Mutating a minibinder against FlgN

The target is the flagellar protein FlgN from Oceanobacillus alkalisoli.

Target sequence: MNELRLALTELTNLHRELLDISVEKTEWIKAGNIDNLQQTLVNERQLVRKIEKAEKIRTRLVNNWVEAEGMTEPNPTITFILEQMINETDKRELEEVAIGLTKVITELKAQEKLNLALINQSMQFVHMSLDLMSPSLKNMNYSNTDKPSTEQPNRSIFDSKA

Starting minibinder: DDDDDDEIEKLLKIVREEIAFFAAVKKKSDDDDDDDSKEFEKIIRRRSTANVLLMLAFLLLKVIIRRQKNNN

Folding the sequences together gives this model.
Amino acid sequence: MNELRLALTELTNLHRELLDISVEKTEWIKAGNIDNLQQTLVNERQLVRKIEKAEKIRTRLVNNWVEAEGMTEPNPTITFILEQMINETDKRELEEVAIGLTKVITELKAQEKLNLALINQSMQFVHMSLDLMSPSLKNMNYSNTDKPSTEQPNRSIFDSKA
Amino acid sequence: DDDDDDEIEKLLKIVREEIAFFAAVKKKSDDDDDDDSKEFEKIIRRRSTANVLLMLAFLLLKVIIRRQKNNN
Repeated sequence: MNELRLALTELTNLHRELLDISVEKTEWIKAGNIDNLQQTLVNERQLVRKIEKAEKIRTRLVNNWVEAEGMTEPNPTITFILEQMINETDKRELEEVAIGLTKVITELKAQEKLNLALINQSMQFVHMSLDLMSPSLKNMNYSNTDKPSTEQPNRSIFDSKA
Repeated sequence: DDDDDDEIEKLLKIVREEIAFFAAVKKKSDDDDDDDSKEFEKIIRRRSTANVLLMLAFLLLKVIIRRQKNNN
């Protein structure tokens, strides 16, 4: 049981580091700072791989506990273990760590939702910019493809139409 | 212009790396049936998708800026 609690603590710490990176990403998205965004993504991938390894350890410890208790459960969860536990002190300690992990994951999901919204705004800006530059940009793969200048390039993305 | 070419190549490298990482996550998701594993993989999948979209947005912006400089 101590091993499982320590594994959840490690997962919590790793997810907290990922949350810090997600908060940094928000600032670099706003600033358009590609170099710092690149470094953030490298760090993010390294953390994700650490979390994958820590999740495999947690899964193994959960399966070992279920087998040691003589139970048959194909995909045991922390919630399943908490429901089966009799020792109230051990149950409380595991539950506290599990709640802490859930809290960090919830904060992480909220931060990533913000980041996705900022990214979608950037994609909308790019889409409108491409539409306004359309003949020149769309034909850049064809040398001098002569297609029409009837479109208005000065109709900027600042023209919002409902 | 040389700085713009370096930025475009850097962005392309980042996009390739994120696509490869996303493919690795997707393959693992298909192999696992663990509910806890599925929740973690959903988080990773969302992050990787967001990262690809972000880098594509910056790549397209750099291409647009380069085209405006060449037209001027």

Every structure and binding outcome described here is computed, and none has been measured.

Round 1 makes p.Phe40Asn, p.Asn51Arg and p.Arg67Tyr in the binder's second helix. The starting design cannot be placed reliably on FlgN, so the old residues have no assignable partners. The variant is predicted to bind more weakly. Its placement is also uncertain, leaving no contacts to explain the result, and the start remains the running best.

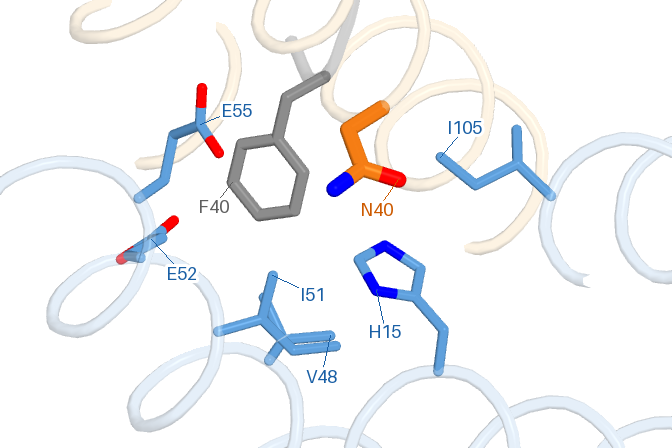
The binder mutation p.Phe40Asn, with the old side chain in gray, the new one in orange, and target residues including Val48, Ile51 and Glu52 in blue. Each close-up shows one of several predicted models, with close polar atoms joined by dashes; the description keeps to bonds found in a majority of the models.

Round 2 reshapes three nonpolar side chains on the same helix, again with no known partners, through p.Phe40Val, p.Ile44Tyr and p.Ala50Ile. The calculation disfavors the set. No dependable complex emerges, so the cause stays open.

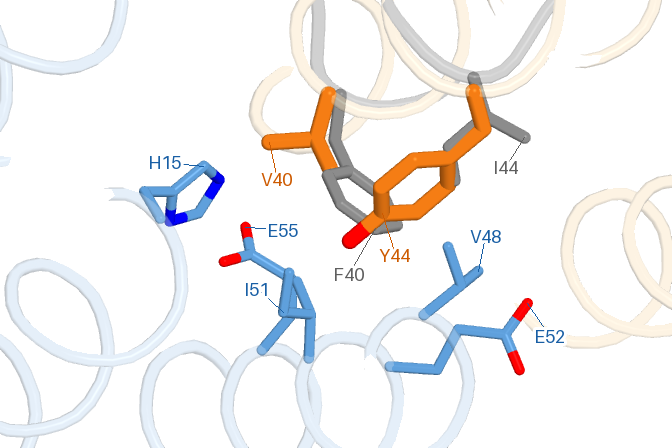
Binder mutations p.Ile44Tyr and p.Phe40Val near target Val48, Ile51 and Glu52.

Round 3 removes three charges from the still unplaced binder: p.Glu18Tyr in the first helix, and p.Glu39Pro and p.Arg67Val in the second. Predicted binding is reduced. Proline lacks the backbone hydrogen that a helix uses for bonding and may contribute, though its effect is not isolated.

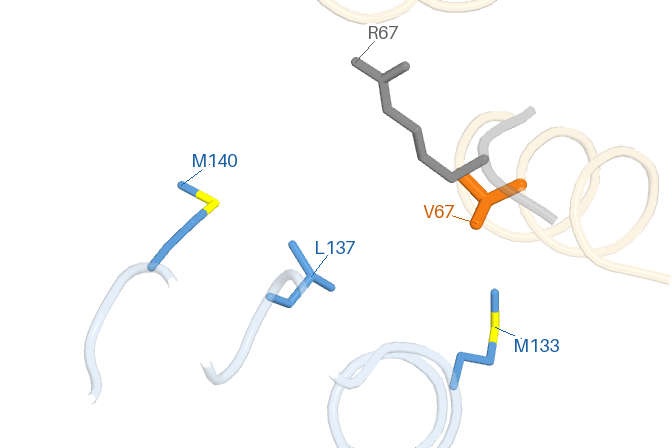
The binder's p.Arg67Val with target Met133, Leu137 and Met140.

Round 4 combines p.Phe21Leu in the first helix with p.Phe58Tyr and p.Lys62Met in the second, at sites whose contacts are likewise undefined. These mutations are expected to hurt, and the modelled complex is too uncertain to say why.

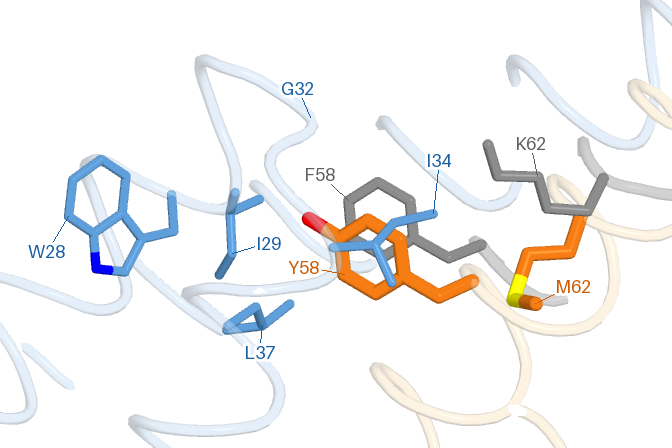
Binder mutations p.Phe58Tyr and p.Lys62Met beside target Trp28, Ile29, Ile34 and Leu37.

Round 5 makes only p.Leu60Ile, replacing a second-helix leucine that has no assigned partner. Predicted binding is improved, and the variant becomes the running best. The binder now takes a definite position, with its Ile60 against target Val126. Isoleucine branches closer to the backbone than leucine and may fit this nonpolar spot better, although that contact hardly explains why the whole complex settles.

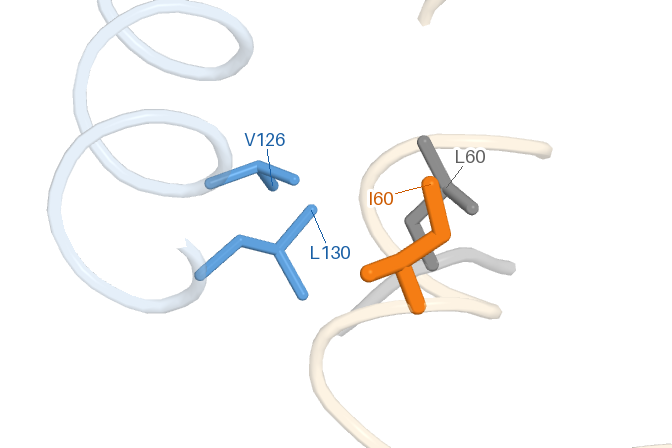
The binder's p.Leu60Ile with target Val126 and Leu130.

Round 6 introduces p.Asp32Asn, p.Leu54Ile and p.Ile64Tyr. Binder Asp32, in the first helix, forms a salt bridge with target Lys56. On the second helix, Leu54 rests against target Ile29, Leu37 and Ile119, and Ile64 against target Ser129, Leu130 and Met133. The variant is predicted to bind far more weakly and is dropped. It has no reliable placement, perhaps because a charge pair is lost or because tyrosine is too bulky for position 64.

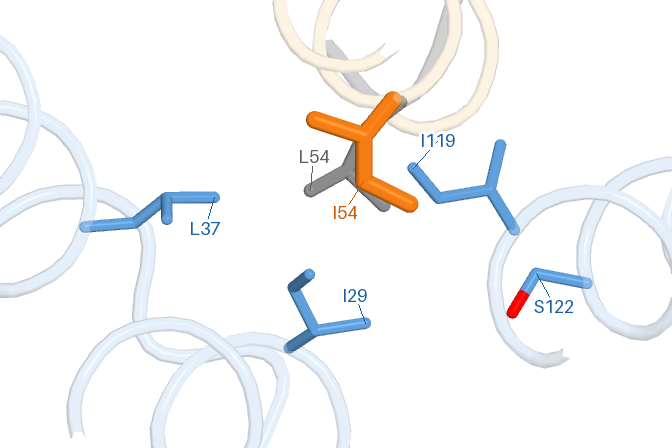
The binder's p.Leu54Ile among target Ile29, Leu37, Ile119 and Ser122.

Round 7 brings p.Glu18Asp in the first helix and p.Asp36Met, p.Phe40Arg and p.Leu61Val in the second. Binder Glu18 and Asp36 pair with target Arg45 and Arg58, respectively. Binder Phe40 lies on target Val48 and Glu52, and binder Leu61 on target Phe125 and Val126. The calculation strongly disfavors this combination and yields no trustworthy complex. Disturbing salt bridges and nonpolar packing at once is a likely cause, but the blame cannot be apportioned.

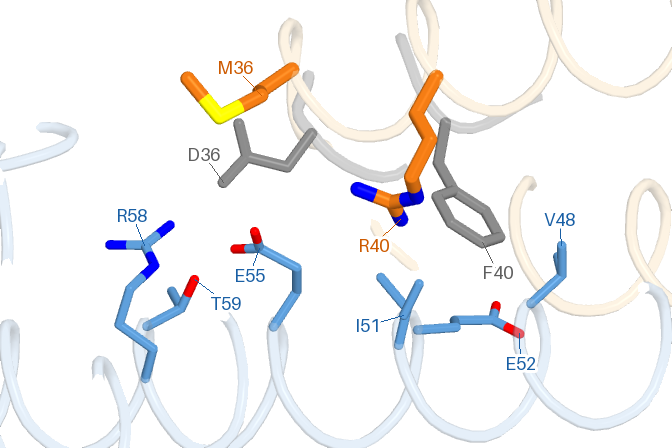
Binder mutations p.Phe40Arg and p.Asp36Met, overlaid on the earlier design's pose, with target Val48, Glu52 and Arg58.

Round 8 tries p.Ile14Leu and p.Phe21Leu in the first helix, with p.Met55Asp and p.Arg67Phe in the second. Binder Ile14 touches target Gln38, while binder Phe21 covers target Arg45, Val48 and Arg49. Binder Met55 and Arg67 meet target Leu37 and Met133, respectively. Predicted binding is greatly reduced, and the binder's position becomes uncertain. Aspartate at 55 is one suspect, since burying a charge against leucine costs it its surrounding water.

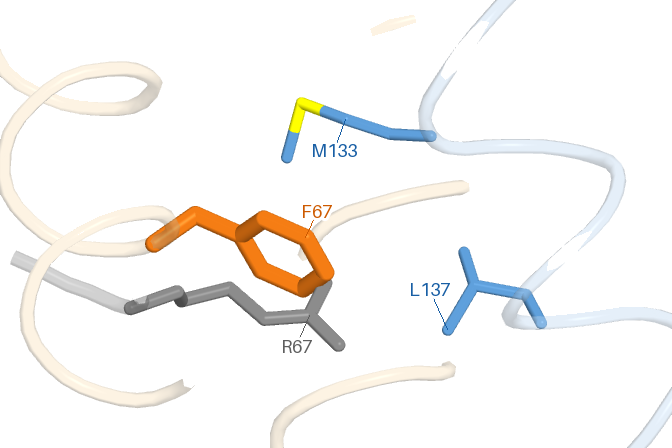
The binder's p.Arg67Phe near target Met133 and Leu137.

Round 9 tests p.Ser37Thr alone, early in the second helix, where the serine makes no consistent contact with FlgN. The mutation is expected to hurt, so the round 5 design stays the running best. The variant cannot be placed with confidence. Threonine's extra methyl group might disturb the local backbone, but the contacts offer no explanation.

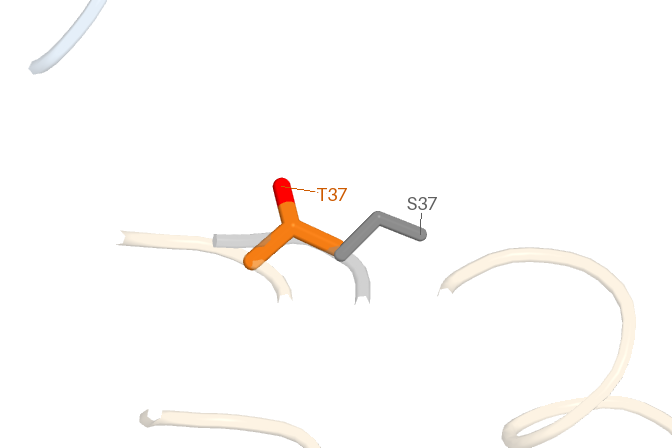
The binder's p.Ser37Thr, with no target residue close enough to draw.

Round 10 makes p.Ile14Ser, shrinking the first-helix side chain that leans on target Gln38. This variant is predicted to bind more tightly and is carried forward. Binder Ser14 only grazes that glutamine, but binder Glu7 now reaches target Ile34, and binder Lys28 no longer sits close to the similarly charged target Arg49. The gain may come from this adjustment along the helix more than from any contact of the serine.

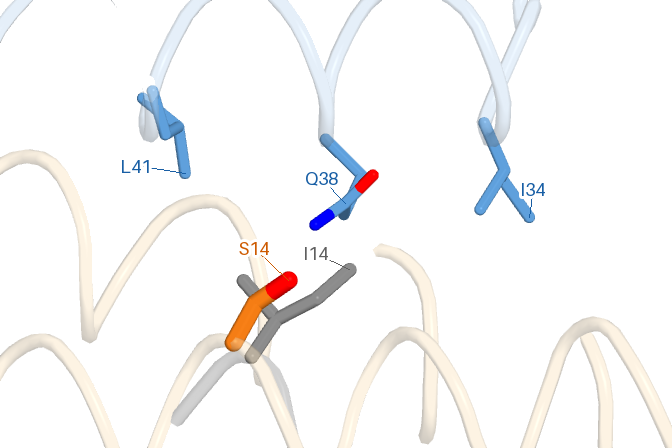
The binder's p.Ile14Ser facing target Ile34, Gln38 and Leu41.

Round 11 combines p.Glu18Ser in the first helix with p.Ala57Lys, p.Lys62Arg and p.Arg67Glu in the second. Binder Glu18 lies against target Arg45 and forms a salt bridge with it, and binder Ala57 sits on target Ser122 and Met123. Binder Lys62 brushes target Ile34, while binder Arg67 contacts target Met133. The set is expected to hurt badly. No reliable arrangement survives, plausibly because the salt bridge is removed while a long, charged lysine is pushed toward an uncharged surface.

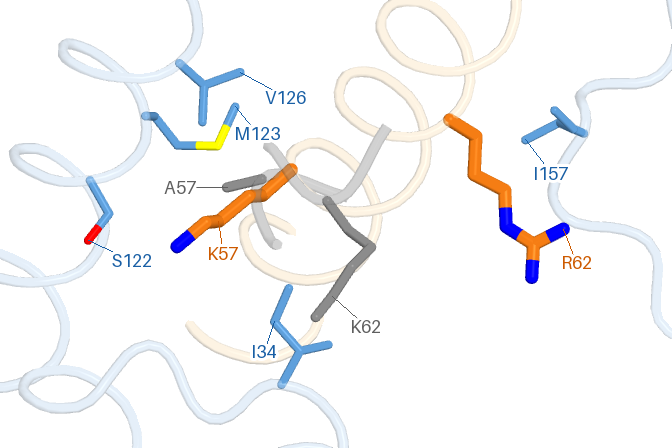
Binder mutations p.Ala57Lys and p.Lys62Arg with target Ile34, Ser122, Met123 and Val126.

Round 12 isolates p.Phe40Met, replacing the binder ring that lies over target Val48 and Glu52. Predicted binding is sharply reduced, and the complex is no longer well defined. Methionine is nonpolar too, so the site probably depends on phenylalanine's broad, rigid face. That reading fits the disfavored sets containing asparagine, valine or arginine here.

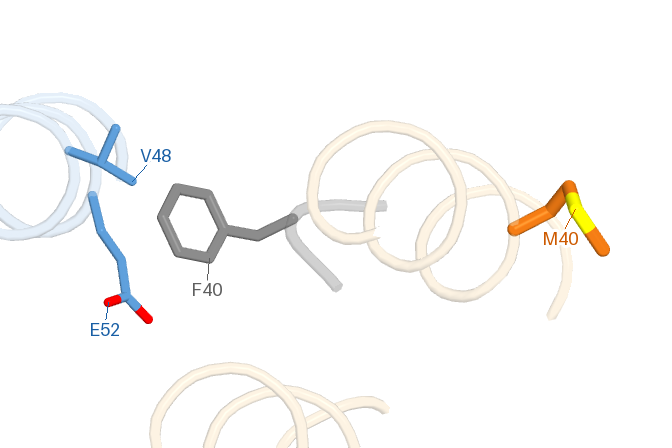
The binder's p.Phe40Met, overlaid on the earlier design's pose, with target Val48 and Glu52.

Round 13 makes p.Arg67Ile near the end of the second helix, where the arginine rests on target Met133. The calculation disfavors it, and the round 10 design is retained. The isoleucine keeps that contact. Elsewhere, binder Phe40 gains target Ile51, and binder Arg47 gains a hydrogen bond to target Ser22 and contact with target Glu112, while binder Glu7 leaves target Ile34. These shifts do not clearly explain the result, and they show that added contacts need not mean tighter predicted binding.

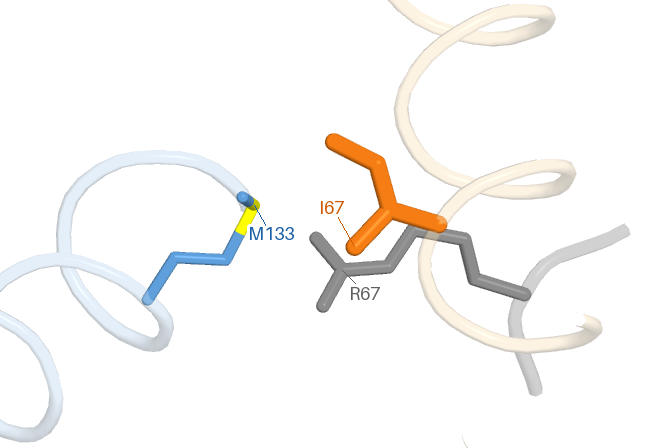
The binder's p.Arg67Ile beside target Met133.

Round 14 joins p.Glu7Asp in the first helix to p.Ser37Thr and p.Ile43Asp in the second. Binder Glu7 contacts target Ile34, binder Ser37 now skims target Lys56, and binder Ile43 has no regular partner on FlgN. The trio is favored by the calculation and gives the new running best. Binder Asp7 keeps the contact with target Ile34, though close to the like charge of target Asp35. Binder Thr37 hydrogen-bonds to target Lys56, and binder Asp43 stays unengaged. Binder Lys10 meets target Asp35, and binder Arg47 trades target Leu18 for target Glu44 and Val48. The hydrogen bond may help, but p.Ser37Thr alone is disfavored in round 9, so any benefit seems to depend on the surrounding sequence.

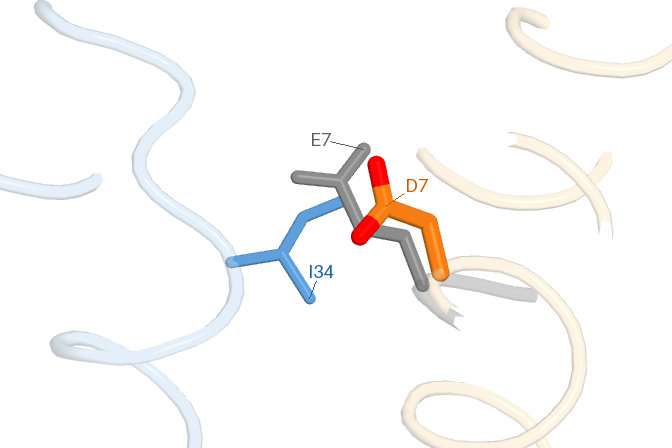
The binder's p.Glu7Asp next to target Ile34.

Round 15 introduces p.Phe21Glu, p.Leu53Phe and p.Ile64Ser. The first helix's Phe21 spans target Arg45, Val48 and Arg49. On the second helix, Leu53 lightly touches target Ile119 and Met123, and Ile64 contacts target Ser129, Leu130 and Met133. The variant is predicted to bind much more weakly, and its placement is unresolved. Losing nonpolar bulk at positions 21 and 64 is a likely reason, and offering glutamate to the target's arginines does not rescue the set.

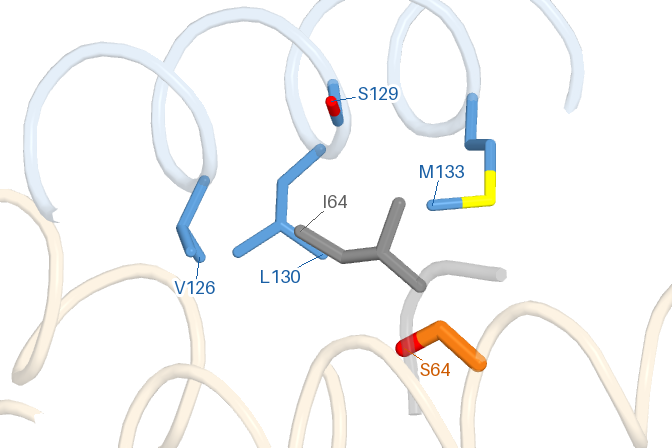
The binder's p.Ile64Ser with target Val126, Ser129, Leu130 and Met133.

Round 16 tests p.Ile44Phe, at a second-helix position that presses on target Val48. This is strongly disfavored, and no dependable complex remains. The ring probably needs more room than the site offers, as may the tyrosine tried here in round 2.

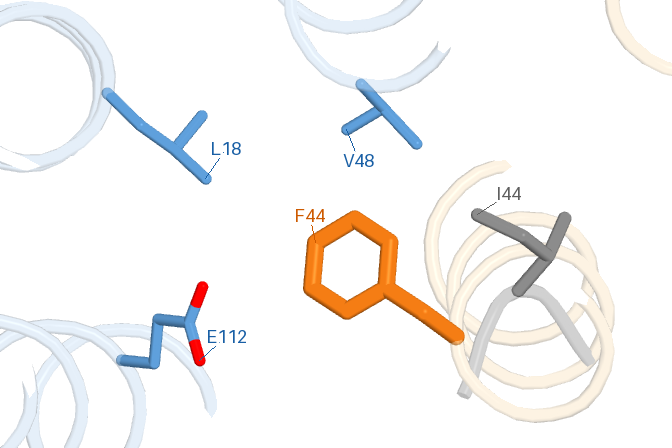
The binder's p.Ile44Phe, overlaid on the earlier design's pose, with target Leu18, Val48 and Glu112.

Round 17 makes p.Ser14Met in the first helix, p.Asp33Gly in the connecting loop, and p.Leu54Ile and p.Ala57Leu in the second helix. Binder Ser14 just reaches target Gln38, and binder Asp33 has no lasting target contact. Binder Leu54 nestles among target Ile29, Leu37 and Ile119, and binder Ala57 touches target Ser122. Predicted binding is improved, and all four mutations are kept.

Binder Met14 now lies against target Leu37 and Gln38, and binder Leu57 against target Ser122 and Met123. Binder Ile54 keeps the leucine's partners, and Gly33 stays out of the interface. Binder Lys10 and Phe58 both gain target Ile34. Target Asp35 loses its packing with binder Lys10 and its unfavorable closeness to binder Asp7, while a salt bridge between binder Lys28 and target Glu52 disappears. Fuller nonpolar coverage from positions 14 and 57 is a plausible reason, though no mutation is isolated. The presence of p.Leu54Ile suggests that it need not be the culprit in round 6.

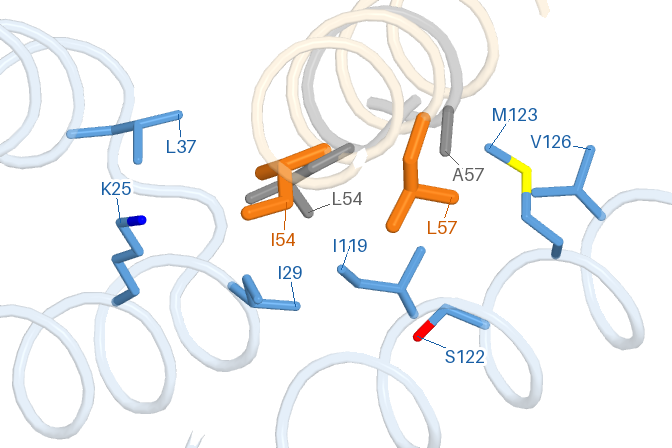
Binder mutations p.Leu54Ile and p.Ala57Leu among target Ile29, Leu37, Ile119, Ser122 and Met123.

The round 17 design is the best overall and is predicted to bind far more tightly than the start. Relative to that sequence it carries p.Glu7Asp, p.Ile14Met, p.Asp33Gly, p.Ser37Thr, p.Ile43Asp, p.Leu54Ile, p.Ala57Leu and p.Leu60Ile.

Final minibinder: DDDDDDDIEKLLKMVREEIAFFAAVKKKSDDDGDDDTKEFEKDIRRRSTANVLIMLLFLILKVIIRRQKNNN

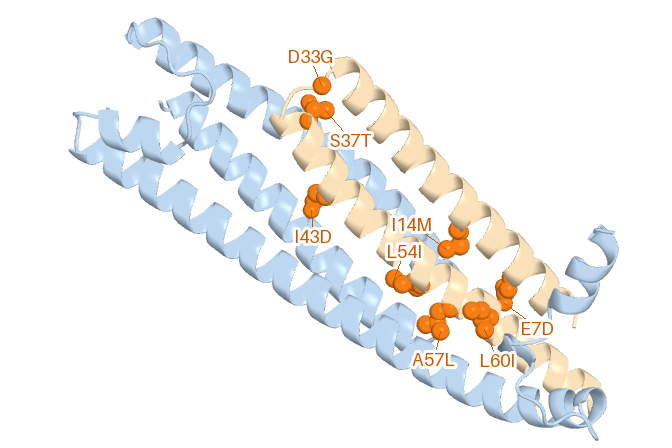
The whole final complex, with FlgN in pale blue, the binder in pale orange, and side chains that differ from the start as orange spheres.

Against FlgN, the predictions favor a binder whose second helix presents a long, largely nonpolar face. At its center, binder Ile54, Met55 and Phe58 cover the patch formed by target Ile29, Ile34, Leu37, Leu41 and Ile119, supported by Leu11 and Met14 from the binder's first helix. Aliphatic side chains at binder positions 57, 61 and 64 continue along target Met123, Val126 and Leu130. Isoleucine is favored over leucine at binder position 60, although it is not among the final contacts. Around target Val48, the favored binder has aromatic rings at 21 and 40 and the smaller isoleucine at 44.

The favored design also matches the target's polar groups. Binder Glu17 and Glu18 pair with target Arg45, binder Lys10 with target Asp35, and binder Arg47 with target Glu44 and Glu112, while binder Asn51 hydrogen-bonds to target Lys25 and Glu44.

The predictions argue most directly against methionine at binder position 40 and phenylalanine at 44, and less strongly against isoleucine at 67. On the weaker evidence of combined mutations, they also discourage charges at 21, 55 and 57, serine or tyrosine at 64, and replacing the glutamate at 18. They favor side chains matched to each site in shape as well as polarity, since even an exchange between two nonpolar residues can greatly reduce predicted binding.